# Side-chain replacements in a minibinder against a Vibrionaceae DNA-binding protein

The binder, a 64-residue miniprotein, covered a largely helical surface of a Vibrionaceae DNA-binding protein, along with adjoining loops, a short strand and the C-terminal tail. No effect was measured in the laboratory: structures and interface scores alike were computer predictions.

Target sequence: MTLQENLNETAYNYQESFNNFDDVTKALSIRLIKLLHEALSDLADSKEALKLLAMSDTECFTQINLLLSQSRAQVSQRELDQLKRQLDSKERFYSDLKAAGGLYKASEVSKILGVSRQTVKNQRDASRLLAIQQGGDFVYPAFQFKDGCKVEHFEEVLVQMKEVSSISQISFFIDELEITDGVYQKPISLLREGISKQQLERLLNIAHLMNSHTAK

Starting binder: RRRRFRRELEFFYFYFSQRGFSPEDLQEFADYFDEFGDDNDGDFDDDDFDDLFIAFHYDFRRRR

Here is the predicted structure of the unmutated complex.
């Protein structure tokens, strides 16, 4: 009997059995056929198919189950790996913030600047303070403050990025930026240590362009 | 078919171009956005953008 003849007979017998199943067993039958098709589609080559064909029915079914488990574990592993990458990256981001001096609460900023908490809120709402929202409260990266004041020119650069997310604003200041050809420096380090007019114009231009690329 | 996250990708292209990333890295951004979109078919909000930006920043900055 040819393979096509065997297929036709098998399909006919399956159809007859399926027609006699109740609705729950029909649904189960369809589910199992889809799983078997998926497993066969995942075979690497005809050598693997030949190995399965040479097995007993029990061993073949066991190997099909292993293939399905491996495929589903591989999909789950890809999703898990993505989550791990995101969590690792977030941890490194906040570690960099800690290395840059950490985060202040609004009450601490009020004390540093010698202003009321309402003034801190008003400056935040006007994009004159860089803040991260944490739940119902805001925290303020310490790197924007020096000697009881805001870092010189910090507000001027920050205002250029009003439409940019706080996370991207922080990254702008703490990430190395090409200031001149081949020379990379952190914007916040330049601002804290002393910045030339040419360097400040570079920062203002990049901040402005960064803002213009924000989706509306 | 339009590429999902086109505006976000343009922002990333600009941001990372100023930090010494090569033109080849830009194609990897597009591929990463495609993978992110496949895994996040739900609503995309500002927190999702920040998570994606941080992931790119530290994955690709490490190569520099």

The binder met the target mainly through its first and third helices. Each mutant was built on, and compared with, the best design so far, called the parent. Replacements always refer to binder residues.

## Glu10His

Glu10His scored below the parent. Glu10, in the first helix, had only grazed target His213, and the mutant had no reliable pose. So faint a contact did not explain the loss.

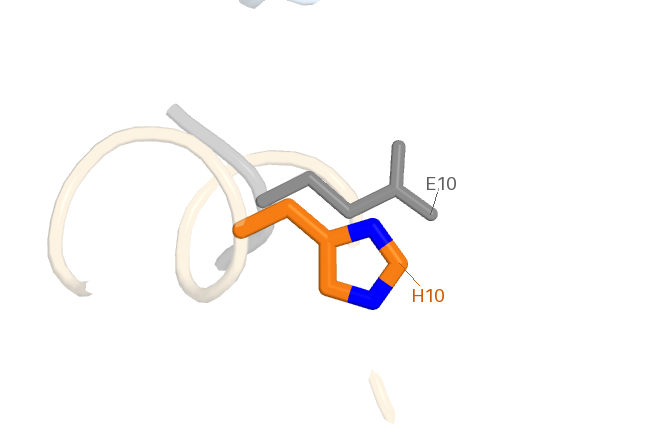
Glu10His, with no target residue near enough to draw; close-ups show old side chains in gray, new ones in orange and target residues in blue. Each close-up shows one of several predicted models, with close polar atoms joined by dashes; the discussion ignores those that don't recur across predictions.

## Arg7Ala, Phe11Val and Ile54Val

Together, Arg7Ala, Phe11Val and Ile54Val were predicted to be very harmful, and the binder could not be placed with confidence. In the first helix, Arg7 had rested on target Ala215, and Phe11 on target Ser168, Met210 and His213. In the third, Ile54 had lain against target Ser89, Lys90, Phe93 and Ile167. Shortening all three probably removed too much packing.

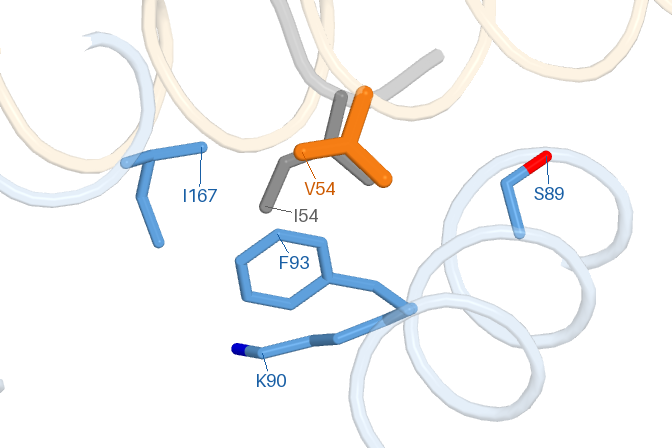
Ile54Val with target Ser89, Lys90, Phe93 and Ile167.

## Arg7Lys, Phe53Gly and Ile54Val

The mutant carrying Arg7Lys, Phe53Gly and Ile54Val scored far below the parent, without a dependable pose. Lysine preserved the charge at position 7, but glycine removed a ring that had covered target Ser168 and Ser171 and may have loosened the third helix. Valine also shortened the neighboring side chain, so no single cause could be assigned.

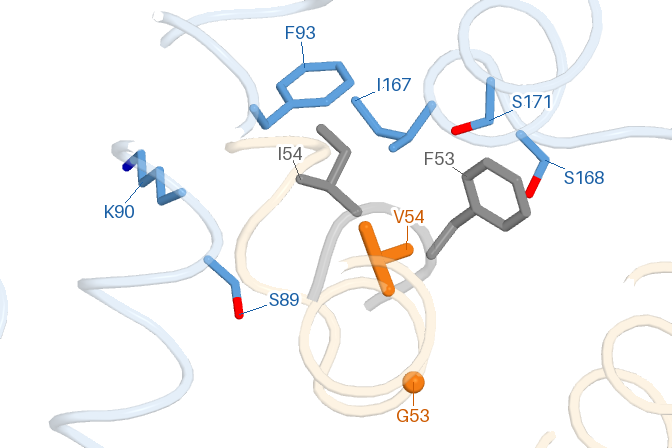
Ile54Val and Phe53Gly with target Phe93, Ile167, Ser168 and Ser171.

## Arg19Tyr, Glu35Asp and Phe36Asn

Combining Arg19Tyr, Glu35Asp and Phe36Asn was predicted to do great harm, leaving the pose uncertain. Arg19, in the first helix, had leaned on target Leu177, while the two second-helix residues had only skimmed the target around Gln82. Crowding by tyrosine or a less stable second helix was plausible, but neither was tested separately.

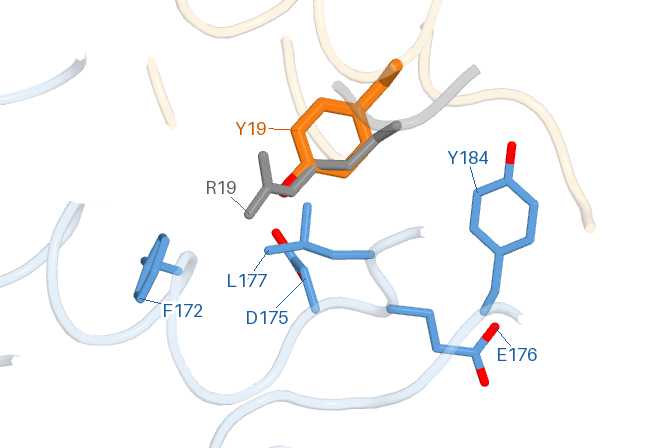
Arg19Tyr with target Phe172, Asp175, Glu176, Leu177 and Tyr184.

## Ile54Leu

Ile54Leu scored above the parent and was carried forward. Leucine kept the hydrophobic contacts with target Phe93 and Ile167 but gave up those with Ser89 and Lys90. Binder Asp51 and Ala55 now met target Gln86, and binder Asp39 met target Glu79. Leucine is the same size as isoleucine but branches farther from the backbone and favors helices more, which may have let the third helix settle better.

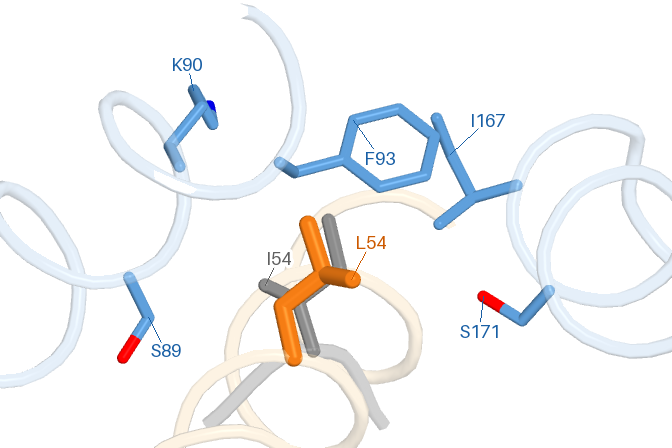
Ile54Leu with target Ser89, Lys90, Phe93, Ile167 and Ser171.

## Asn40Arg

Asn40Arg was predicted to be harmless but brought no gain, and the parent was retained. This loop asparagine had brushed target Glu79. Despite its complementary charge, arginine found no lasting partner, and binder Asp39 stopped packing against Glu79.

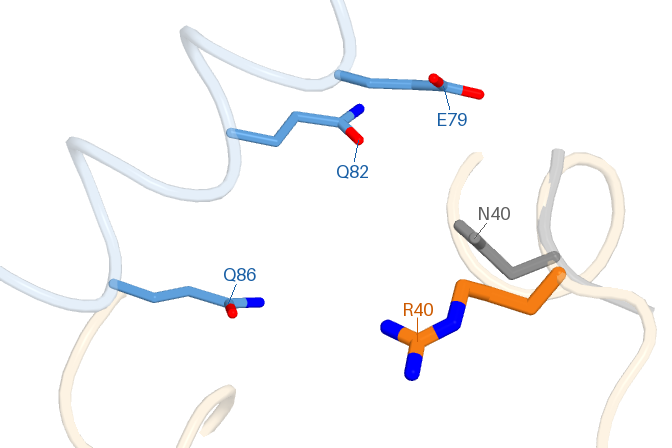
Asn40Arg with target Glu79, Gln82 and Gln86.

## Arg19Lys

With Arg19Lys, the score fell below the parent's. Lysine still lay against target Leu177, and added packing on Glu176 and hydrogen bonds to the backbone of Asp175 and Glu176. However, binder Tyr15 lost its hydrogen bond to Asp175, and contacts shifted around target Arg85 and Gln86. The new bonds may not have repaid the cost of ordering a flexible, charged side chain.

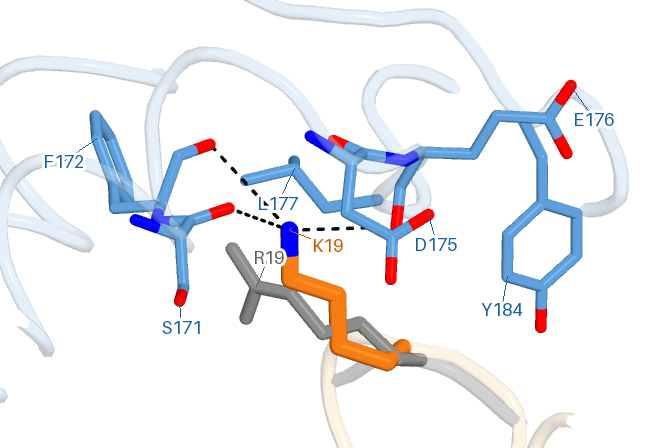
Arg19Lys with target Asp175, Glu176 and Leu177.

## Phe11Met, Arg19Ala and Phe49Met

Phe11Met, Arg19Ala and Phe49Met together scored far above the parent, and all three were carried forward. Met11 kept the ring's contacts with target Met210 and His213, though not those with Val164 and Ser168. Ala19 only grazed the target around Leu177, and Met49, in the third helix, lost a faint contact with target Ser168.

Elsewhere, binder Tyr15 lost its hydrogen bond to target Asp175 and gained packing on Phe172 and Leu177, while binder Arg64 formed a salt bridge with Asp175. Binder Asp39 lost both a salt bridge with target Arg78 and its unfavorable proximity to Glu79. A flexible methionine and a small alanine may have let the first helix seat better, but no mutant separated the three contributions.

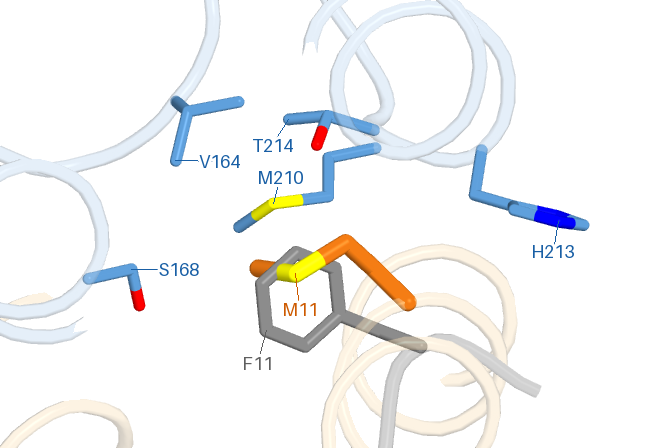
Phe11Met with target Val164, Ser168, Met210, His213 and Thr214.

## Tyr32Glu

Tyr32Glu was predicted to be harmful. Tyr32, in the second helix, had no steady target contact, whereas glutamate formed a salt bridge with target Arg85. Binder Arg62 also paired with target Asp88, but Tyr15 replaced Arg64 as a binder partner of target Asp175. The new charge pairs apparently did not offset that rearrangement or the loss of a ring that may have supported the binder's fold.

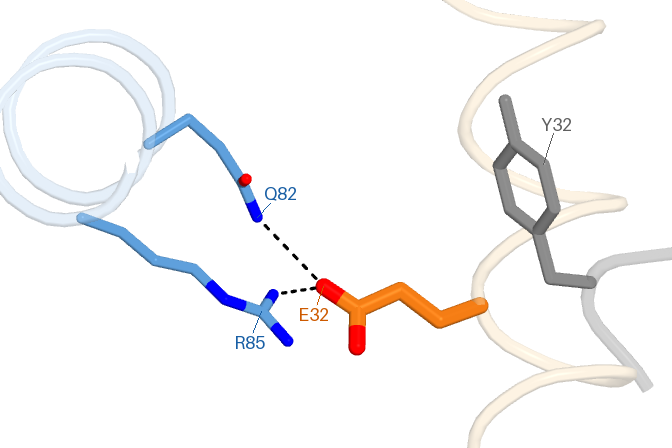
Tyr32Glu with target Gln82 and Arg85.

## Ala55Asp

Ala55Asp scored below the parent. Like alanine, the aspartate in the third helix made only glancing contacts near target Arg85 and Ser89, and it formed no salt bridge. Binder Asp59 lost its bridge to Arg85, and binder Arg64 its bridge to target Asp175. An unpaired charge with a low helix propensity probably unsettled this helix.

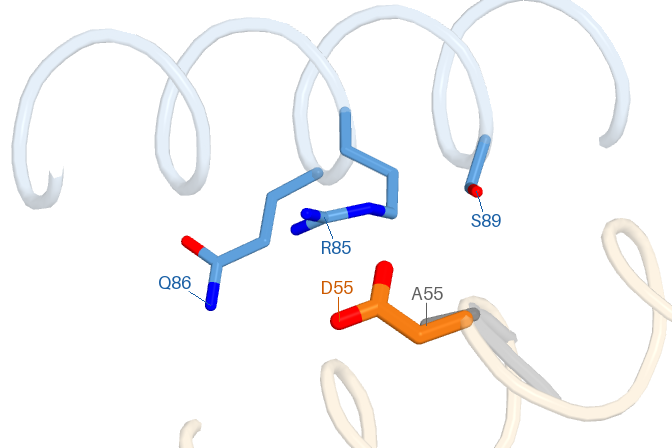
Ala55Asp with target Arg85, Gln86 and Ser89.

## Tyr15Phe, Phe36Tyr and Ala55Met

The combination of Tyr15Phe, Phe36Tyr and Ala55Met scored level with the parent and was not kept. Phe15 could not make tyrosine's hydrogen bond to the backbone of target Ser171, but still packed against Ser171, Phe172, Leu177 and Met210. Met55 reached target Gln82, Arg85 and Gln86, while Tyr36 stayed clear. Either the hydroxyl at position 15 mattered little, or the added packing masked its loss.

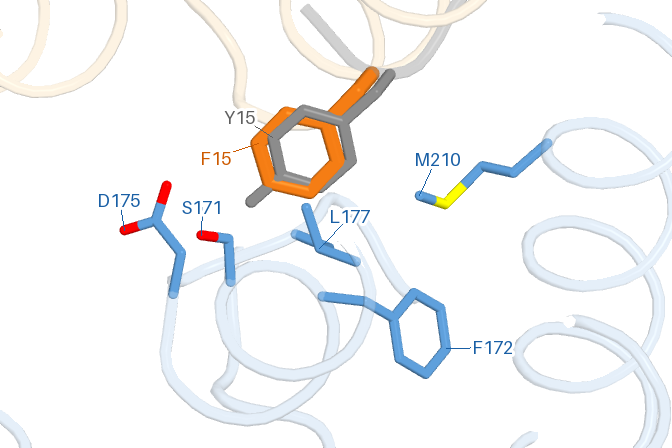
Tyr15Phe with target Ser171, Phe172, Asp175, Leu177 and Met210.

## Phe36Tyr

On its own, Phe36Tyr was predicted to be neutral, so the parent stood. Phenylalanine had made no steady contact, whereas tyrosine lay against target Arg78 and hydrogen-bonded to it. A bond at this edge of the site probably offered little over one to water.

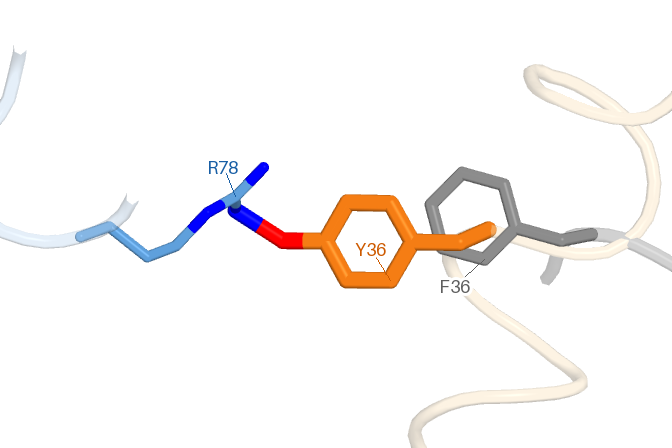
Phe36Tyr with target Arg78.

## Glu10Leu, Phe21Tyr and Ala55Gly

Introducing Glu10Leu, Phe21Tyr and Ala55Gly put the score below the parent's. Leu10 grazed target His213 as glutamate had, Tyr21 lost a faint loop contact with target Asp175, and Gly55 only brushed target Ser89. The salt bridge from binder Arg64 to Asp175 disappeared. Glycine may have weakened the third helix, although the earlier loss with Glu10His also cast suspicion on position 10.

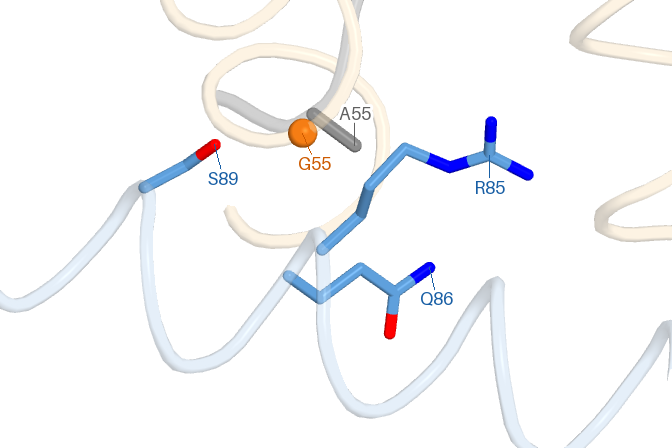
Ala55Gly with target Arg85, Gln86 and Ser89.

## Phe53Thr

Phe53Thr was predicted to be severely harmful, and no trustworthy pose emerged. The ring had packed against target Ser171, and a small, polar, β-branched threonine probably could neither fill that space nor support the helix as well. This single replacement showed that the position mattered in its own right.

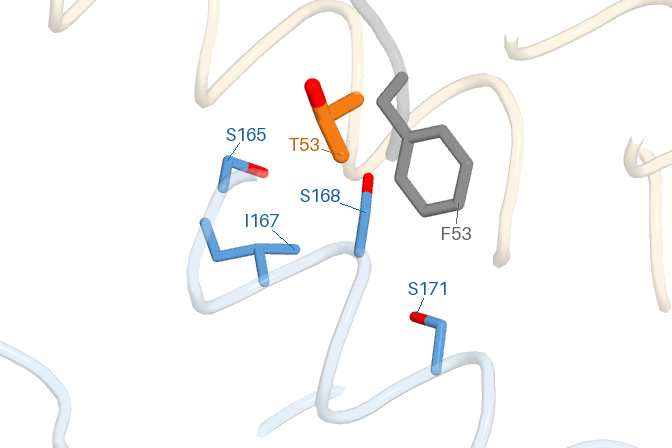
Phe53Thr with target Ser165, Ile167, Ser168 and Ser171.

## Arg4Trp

Arg4Trp scored far below the parent. Neither side chain, near the start of the first helix, held a steady target contact. The distant salt bridges from binder Asp59 and Arg64 to target Arg85 and Asp175 were lost, but the local contacts did not explain why.

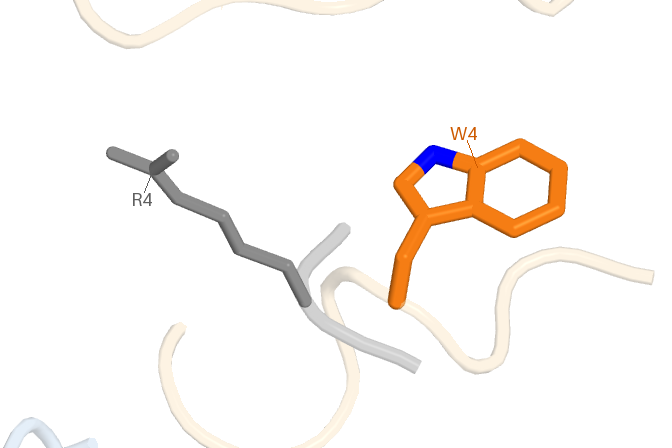
Arg4Trp, with the old binder laid onto the new pose and no target residue near enough to draw.

## Phe14Pro, Phe53Lys and Leu54Phe

Great harm was predicted for Phe14Pro, Phe53Lys and Leu54Phe together, and the pose was unresolved. Phe14 had covered target Ile206, Leu209, Met210 and His213; proline removed that ring and probably disrupted the first helix. Lysine put a charge where Phe53 had met target Ser171, and Phe54 may have crowded target Phe93. Any of these could have contributed.

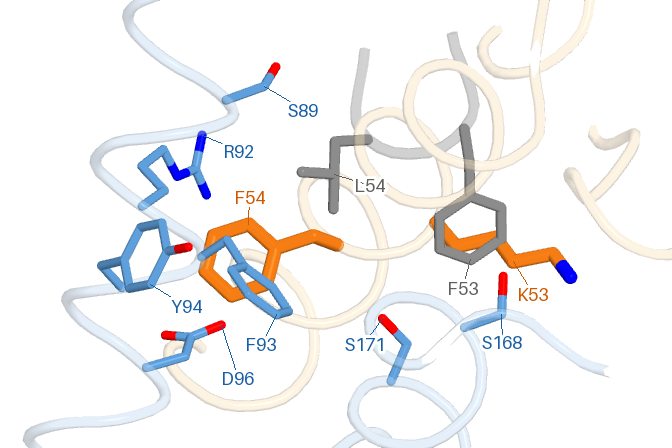
Leu54Phe and Phe53Lys, laid onto the parent's pose, with target Phe93, Ser168 and Ser171.

## Arg7Met

Arg7Met dropped the score far below the parent's. Methionine packed against target Lys216 instead of Ala215, and binder Arg61 and Arg64 lost their salt bridges to target Asp96 and Asp175. Arginine's length and charged head may have suited the target's C-terminal tail, though its one packing contact hardly explained so large an effect.

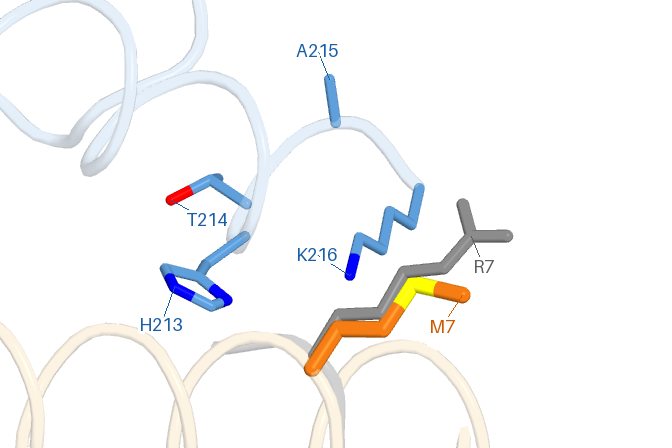
Arg7Met with target His213, Thr214, Ala215 and Lys216.

## Arg62Ala

Arg62Ala was predicted to be harmless, without displacing the parent. Arg62, late in the third helix, had sat near the like-charged target Arg92, and alanine made no steady contact. Relieving that repulsion gained nothing, perhaps because water already screened it.

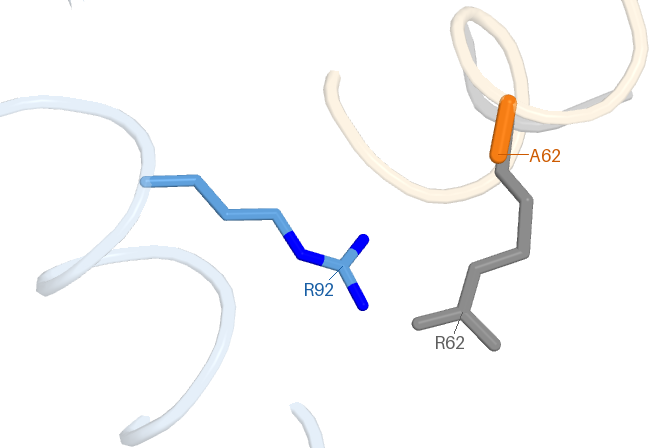
Arg62Ala with target Arg92.

## The best design and the target's preferences

The best design carried Phe11Met, Arg19Ala, Phe49Met and Ile54Leu. It scored far above the starting binder, and its interface was predicted with confidence.

Final binder: RRRRFRRELEMFYFYFSQAGFSPEDLQEFADYFDEFGDDNDGDFDDDDMDDLFLAFHYDFRRRR

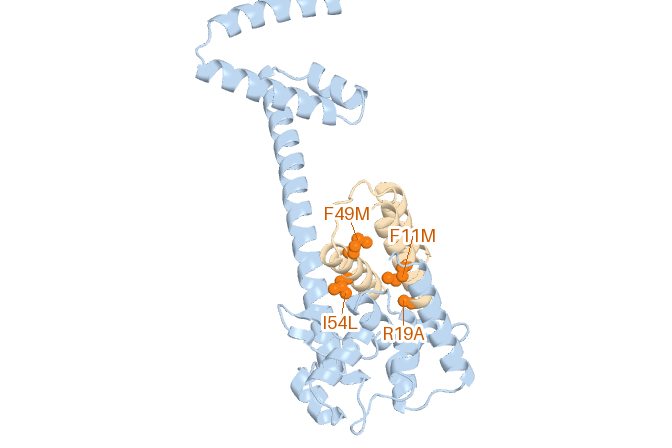
The final complex, with the target in pale blue, the binder in pale orange and side chains that differ from the start as orange spheres.

The predictions favored nonpolar packing from two helices. In the first, binder Met11 and Phe14 covered the target patch around Met210 and His213, and an aromatic ring at position 15 lay against target Ser171, Phe172 and Leu177, with a small alanine nearby at 19. In the third, the favored residues were phenylalanine at 53, against target Ser171, and leucine at 54, against target Phe93 and Ile167.

Polar contacts surrounded this core, although most were never tested by replacement. Binder Gln18 hydrogen-bonded to target Glu178 and Arg202, and binder Asp50 to target Ser165. Binder Asp51 and Asp59 paired with target Lys90 and Arg85. Binder Tyr58 and Arg61 engaged target Asp96, with Tyr58 also covering Phe93, and binder His57 and Arg64 engaged target Asp175.

The predictions also favored keeping Arg4, Arg7 and Glu10, despite their sparse contacts. They argued against threonine at 53, lysine at 19, glutamate at 32 and aspartate at 55, and, less directly, against glycine or proline in the contacting helices. New hydrogen bonds and salt bridges at the edge of the site brought no predicted benefit on their own.